# Changing a minibinder against a DUF6431 domain-containing protein

The target, a DUF6431 domain-containing protein from Lachnospiraceae: MIFYVRSRETIPCPDCEAKLTVIGSRKRGLIEYSGEKKVLIIRRLRCPGCGKIHHELPDIIVPYKRYSSETVELIISPSKEQKDDYPCELSTAKRLKIWFFLLRNYFKNTLLSLTFLYDYEEALSKEIQCLLFRLNNSSGFNGWLKKLVRYLVNSGRWLHTRSA

The starting design, a 69-residue minibinder: MKEIKKYPLKNGFLEIIKEYYKDNDGKDRNRIRQRYYRYNDDGSASLYGSGIFYIYDDPDEYPYELVEV

The site has three parts. The target's first strand pairs with the binder's fifth. The target loop from Arg8 to Glu17 offers a mix of charges and prolines. A largely helical patch presents Leu117, Tyr118, Tyr151, Asn154 and Ser155 to the binder's strands.

All structures and binding outcomes here are computed, and none is measured in an experiment. Each variant is made from the running best, initially the starting design, and compared with it.

## Arg33→Tyr/Tyr54→Leu

Is Arg33→Tyr/Tyr54→Leu likely to improve, impair or maintain binding?

Prediction: It likely improves binding greatly, and this variant becomes the running best.

On the binder's third strand, Tyr33 gives up arginine's salt bridge to target Glu17 but lies against Pro12, Pro14 and Glu17, while binder Lys2 picks up the bridge. On the fourth strand, Leu54 trades contacts with target Glu9 and Thr10 for packing against Ile11. Better coverage of the loop's nonpolar surface may explain the gain, though neither change can be credited alone.

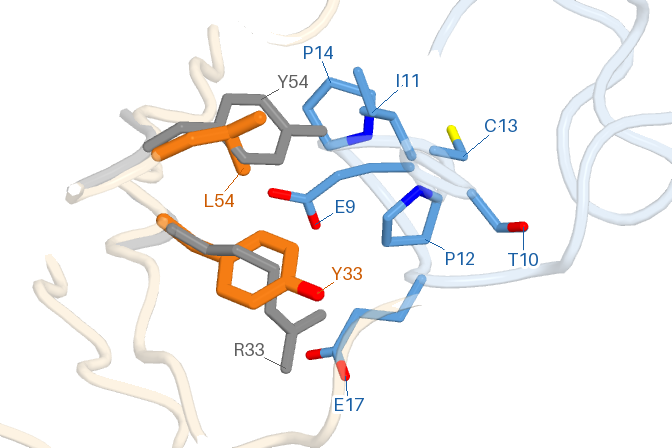
Arg33→Tyr/Tyr54→Leu beside target Glu9 to Pro14 and Glu17, with old side chains gray, new ones orange and target residues blue. Throughout, dashed lines are the polar contacts of just the one model drawn; the description keeps to bonds found in a majority of the models.

## Arg35→Leu

Consider Arg35→Leu. Does it raise, lower or preserve binding?

Prediction: It lowers binding sharply.

Binder Arg35, on the third strand, forms a salt bridge with target Glu17 and hydrogen bonds to the backbone of Pro14 and Asp15. Leucine can do neither and only grazes target Pro14 and His54. The binder shifts and loses packing against target Leu117 and Tyr120, suggesting that the arginine anchors the pose.

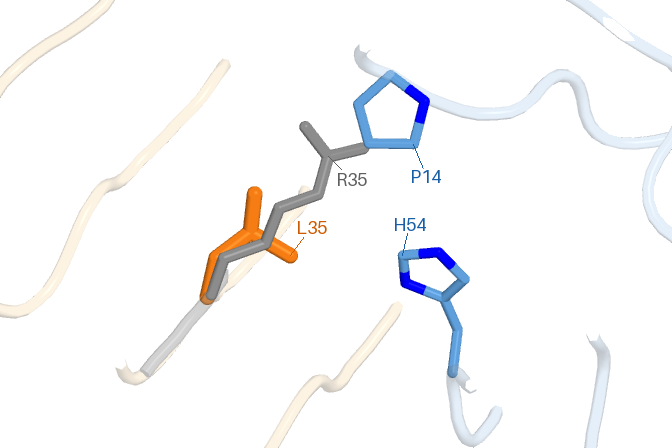
Arg35→Leu near target Pro14 and His54, with the old binder laid onto the new pose.

## Asn24→Trp/Leu54→Tyr

Does Asn24→Trp/Leu54→Tyr cost anything in binding?

Prediction: Yes, a great deal of binding is lost.

Binder loop residue Asn24 hydrogen bonds to target Thr10 and the backbone of Arg8, whereas tryptophan merely rests against Arg8 and Glu9. Restoring tyrosine at binder position 54 exchanges contact with target Ile11 for Glu9. Either loss could be responsible.

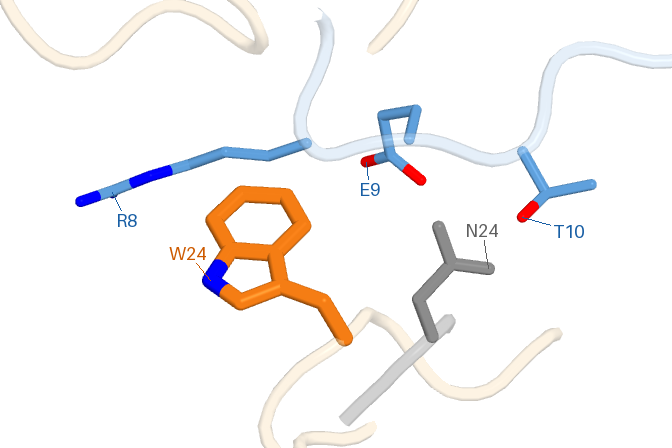
Asn24→Trp beside target Arg8, Glu9 and Thr10.

## Tyr56→Arg/Tyr64→Glu

Does Tyr56→Arg/Tyr64→Glu leave binding better or worse than in the running best?

Prediction: Much worse.

In a binder loop, Arg56 replaces tyrosine's hydrogen bond and packing against target Glu9 with a salt bridge. On the fifth strand, Glu64 pairs with target Arg150 but sits near the like charge of Asp59 and loses contact with Glu56. The new salt bridges apparently fail to make up for the aromatic rings.

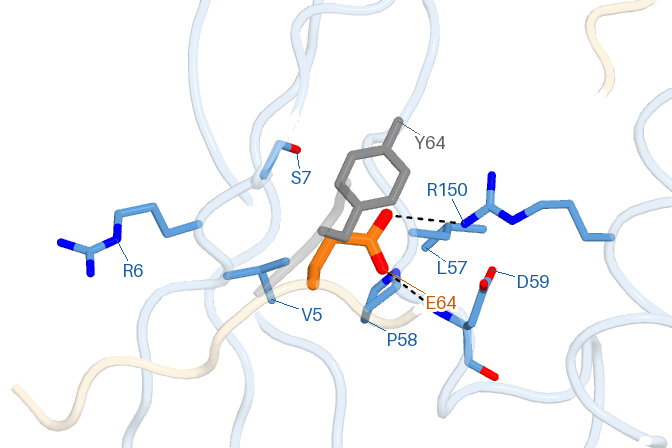
Tyr64→Glu among target Val5, Ser7, Pro58, Asp59 and Arg150.

## Gly51→Ser/Val67→Glu

True or false: Gly51→Ser/Val67→Glu would boost affinity for the target.

Prediction: False; affinity is expected to go down.

Binder Glu67 keeps the fifth strand's pairing with target Tyr4 and adds a salt bridge to Arg6. On the fourth strand, Ser51 hydrogen bonds to the backbone of target Asn154, but neighbouring binder Ile52 loses its own backbone bond to that residue. This disruption may outweigh the additions, although the two changes cannot be separated.

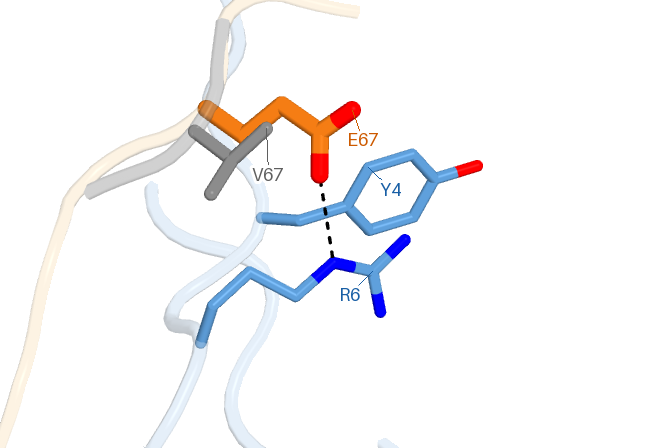
Val67→Glu beside target Tyr4 and Arg6.

## Leu47→Ser

Assume Leu47→Ser is introduced. Does binding drop?

Prediction: Yes, it is predicted to drop steeply.

Binder Leu47, on the fourth strand, packs against target Asp15, and serine substitutes a hydrogen bond. Farther away, binder Ile55 loses contact with target Leu124. An exposed hydrogen bond competes with water, so it may be worth less than leucine's packing.

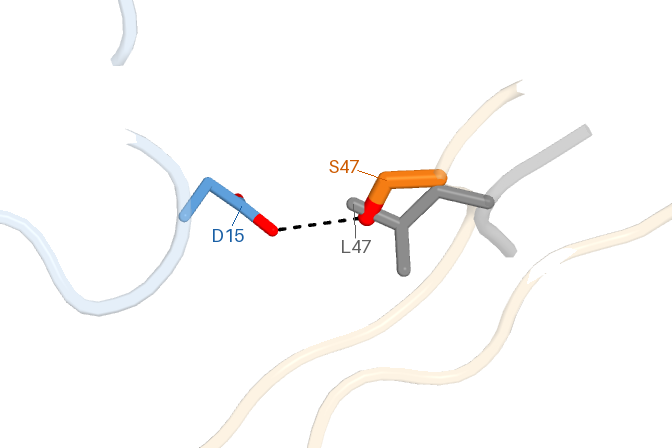
Leu47→Ser beside target Asp15.

## Tyr21→Phe

Estimate whether Tyr21→Phe improves, impairs or maintains binding.

Prediction: It likely impairs binding severely.

This change on the binder's second strand removes only a hydroxyl. The ring still touches target Glu9, but its hydrogen bond is gone, as is the one from binder Tyr56. The hydroxyl probably supports a polar network around that glutamate.

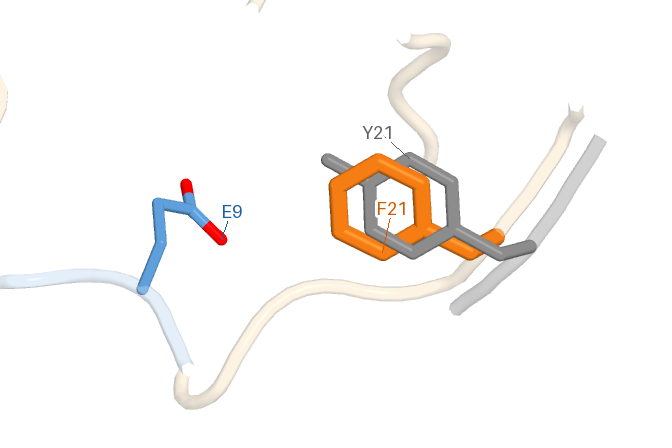
Tyr21→Phe beside target Glu9.

## Arg35→Tyr

Consider Arg35→Tyr. Is binding raised, lowered or preserved?

Prediction: It is greatly lowered.

The variant has no reliable modelled placement on the target. Tyrosine can donate a hydrogen bond but, like leucine, lacks the positive charge and multiple donors of binder Arg35. Both results suggest that target Glu17 and the nearby backbone favor arginine.

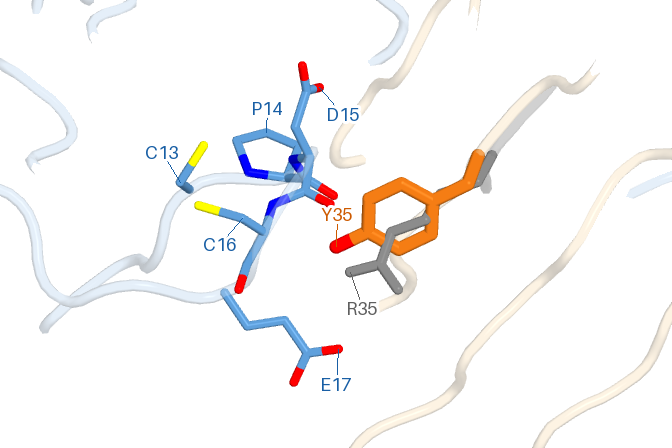
Arg35→Tyr near target Cys13 to Glu17, with the variant laid onto the earlier design's pose.

## Glu3→Lys

Is there a binding cost to Glu3→Lys?

Prediction: Yes, a large one.

Neither side chain at this position on the binder's first strand touches the target consistently. Yet the pose moves, and binder Ile16 and Phe53 lose contact with target Tyr120 and Ser155, respectively. Local contacts do not explain this; the charge reversal might act through the binder's own structure.

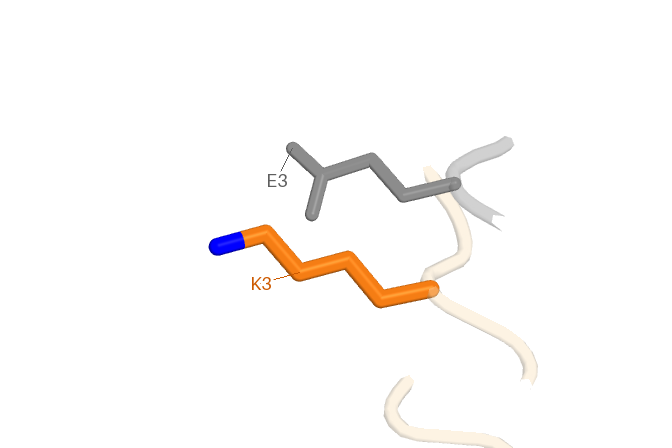
Glu3→Lys, with no target residue close enough to be drawn.

## Gly51→Tyr

Compared with the running best, does Gly51→Tyr bind better or worse?

Prediction: Worse.

Binder Gly51 only brushes target Pro14, Asn154 and Ser155. Tyrosine instead reaches target His55 and Leu57 in a shifted pose, which loses packing against Leu117 and Tyr120 and the bridge from binder Lys2 to target Glu17. The original arrangement seems to leave little room for a side chain.

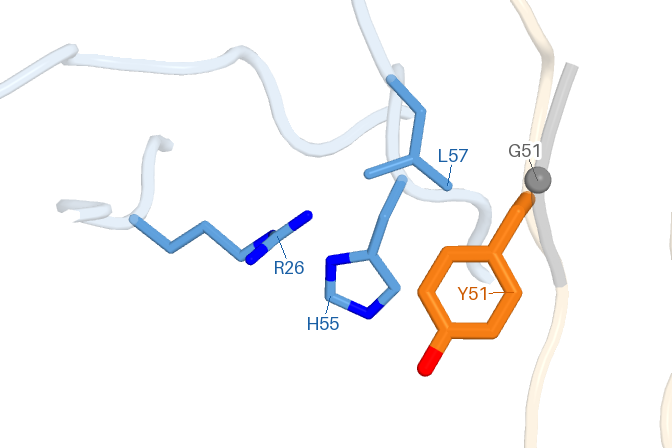
Gly51→Tyr near target Arg26, His55 and Leu57, with the old binder laid onto the new pose.

## Tyr64→Phe

True or false: Tyr64→Phe would increase affinity.

Prediction: False; modelled affinity falls.

Binder Phe64 still packs against target Val5, Ser7 and Pro58 but no longer reaches Glu56. Glutamate at this position also lost that contact, so tyrosine's full length may matter, even without an evident hydrogen bond from its hydroxyl.

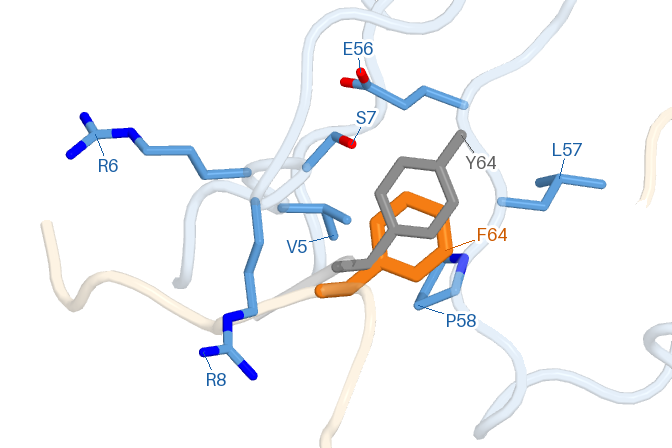
Tyr64→Phe among target Val5, Ser7, Glu56 and Pro58.

## Glu3→Arg/Arg29→Phe

Suppose Glu3→Arg/Arg29→Phe is introduced. Is binding expected to drop?

Prediction: Yes, by a wide margin.

No dependable bound arrangement emerges. Binder Glu3 has no lasting target contact, and Arg29, on the third strand, only skims target Glu9, so direct contacts explain little. The result echoes the earlier charge reversal at position 3, but Phe29 may also contribute.

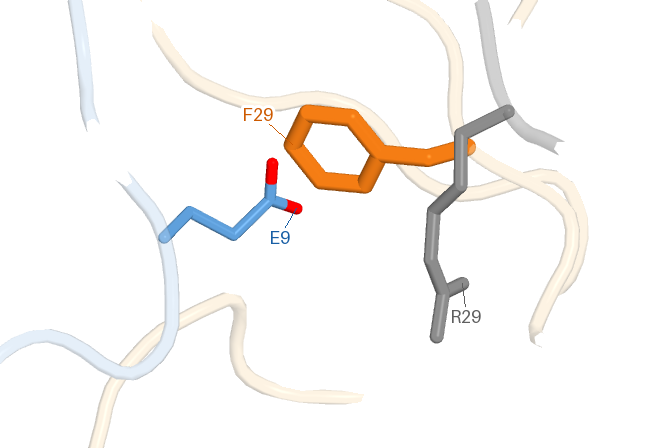
Arg29→Phe near target Glu9, with the variant laid onto the earlier design's pose.

## Asn24→Asp/Ser50→Tyr

Estimate the effect of Asn24→Asp/Ser50→Tyr: is binding improved, impaired or maintained?

Prediction: It is likely to be heavily impaired.

The binder's position on the target becomes uncertain. Aspartate removes the amide donor of binder Asn24 and puts negative charge near target Glu9. Binder Ser50, on the fourth strand, fits against target Pro14 and hydrogen bonds to Asp15, where tyrosine may be too bulky. Either change could account for the loss.

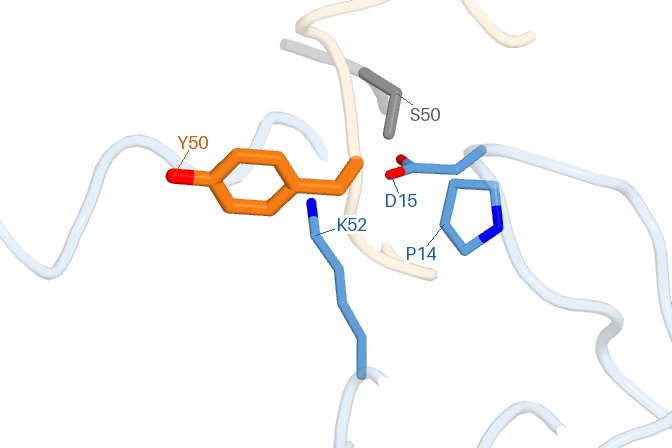
Ser50→Tyr near target Pro14, Asp15 and Lys52, with the variant laid onto the earlier design's pose.

## Ile52→Asp/Glu68→Lys

Consider Ile52→Asp/Glu68→Lys. Does binding rise, fall or hold?

Prediction: It falls a long way.

This variant also lacks a trustworthy pose. Binder Ile52 nestles against target Ile11, Pro12 and Pro14, a nonpolar setting poorly suited to aspartate. Binder Glu68, on the fifth strand, packs against target Phe3. Burying a charge at position 52 is a plausible cause, but it is not tested alone.

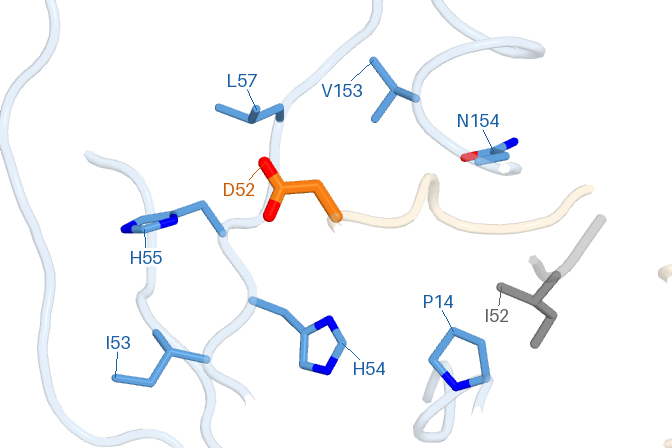
Ile52→Asp near target Pro14, Leu57, Val153 and Asn154, with the variant laid onto the earlier design's pose.

## Gly51→Met

Does Gly51→Met cost any binding?

Prediction: Yes, binding is lost.

Although more flexible than tyrosine, binder Met51 likewise meets target His55 and Leu57 in a displaced pose, sacrificing the same contacts with Glu17, Leu117 and Tyr120. Together with the serine variant, this suggests that even modest bulk disturbs the fit here.

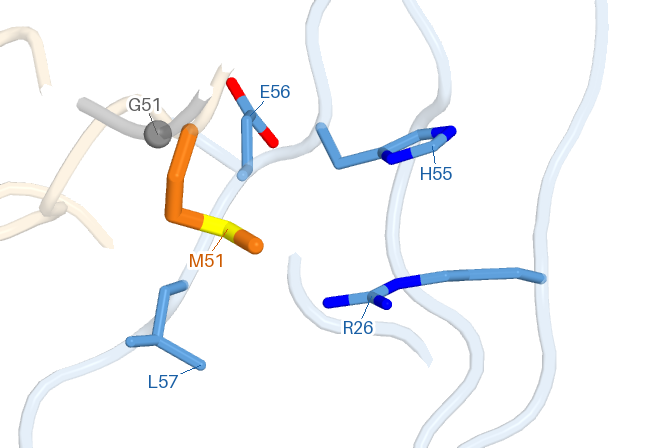
Gly51→Met near target Arg26, His55, Glu56 and Leu57, with the old binder laid onto the new pose.

## Leu66→Ala

Does Leu66→Ala make a better or worse binder than the running best?

Prediction: Far worse.

Binder Leu66 reaches from the fifth strand into a hydrophobic cluster of target Phe3, Val5, Leu40 and Ile60. With alanine, no convincing pose is found. A methyl group is probably too small to fill this space and secure the paired strands.

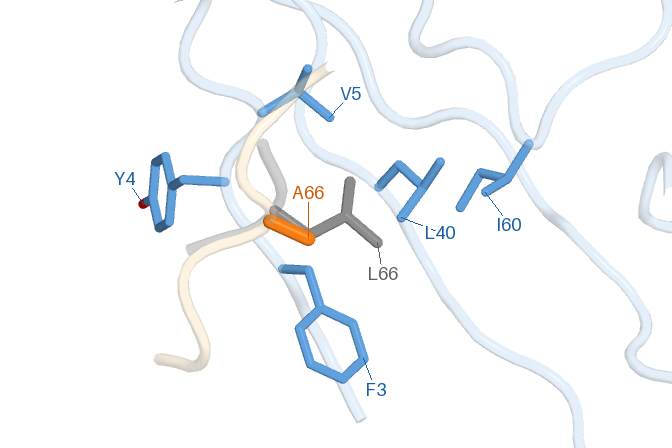
Leu66→Ala among target Phe3, Tyr4, Val5, Leu40 and Ile60.

## Phe53→His

True or false: Phe53→His would boost affinity for the target.

Prediction: True, computed affinity goes up, and this variant becomes the running best.

On the binder's fourth strand, His53 retains phenylalanine's packing against target Tyr118, Tyr151, Asn154 and Ser155 and adds a hydrogen bond to Tyr118. A polar ring seems to suit these hydroxyl and amide groups, even though binder Leu66 loses contact with target Val5.

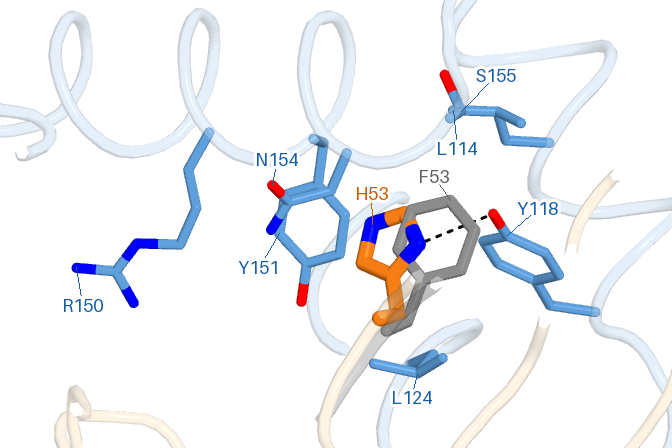
Phe53→His among target Tyr118, Tyr151, Asn154 and Ser155.

## What this target wants from a binder

The best design overall carries Arg33→Tyr/Phe53→His/Tyr54→Leu. It has a confidently modelled interface and is predicted to bind far better than the starting design.

Its sequence: MKEIKKYPLKNGFLEIIKEYYKDNDGKDRNRIYQRYYRYNDDGSASLYGSGIHLIYDDPDEYPYELVEV

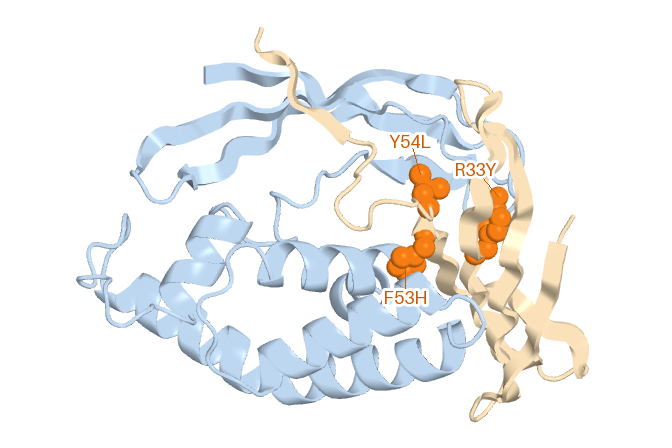
The final complex, with the target pale blue, the binder pale orange and side chains that differ from the start as orange spheres.

Along the target's Arg8 to Glu17 loop, the predictions favor nonpolar packing combined with well-placed hydrogen bond donors. Binder Tyr33, Ile52 and Leu54 together cover target Ile11, Pro12 and Pro14, although none is tested alone. Binder Arg35 supplies charge and donors for target Glu17 and the nearby backbone, Tyr21 offers a hydroxyl to target Glu9, and Leu47 packs against target Asp15.

Beside the target's first strand, the predictions favor a full-sized hydrophobic side chain at binder position 66 and tyrosine at 64. At the helical patch, they favor histidine at binder position 53, where it can both pack and hydrogen bond.

They disfavor bulk at binder Gly51, positive charge in place of Glu3, and trimming the Tyr21 or Tyr64 hydroxyl. Paired changes also suggest keeping binder Asn24, Ser50 and Tyr56. A new salt bridge or hydrogen bond is not enough in itself, and looks most promising when the existing packing survives.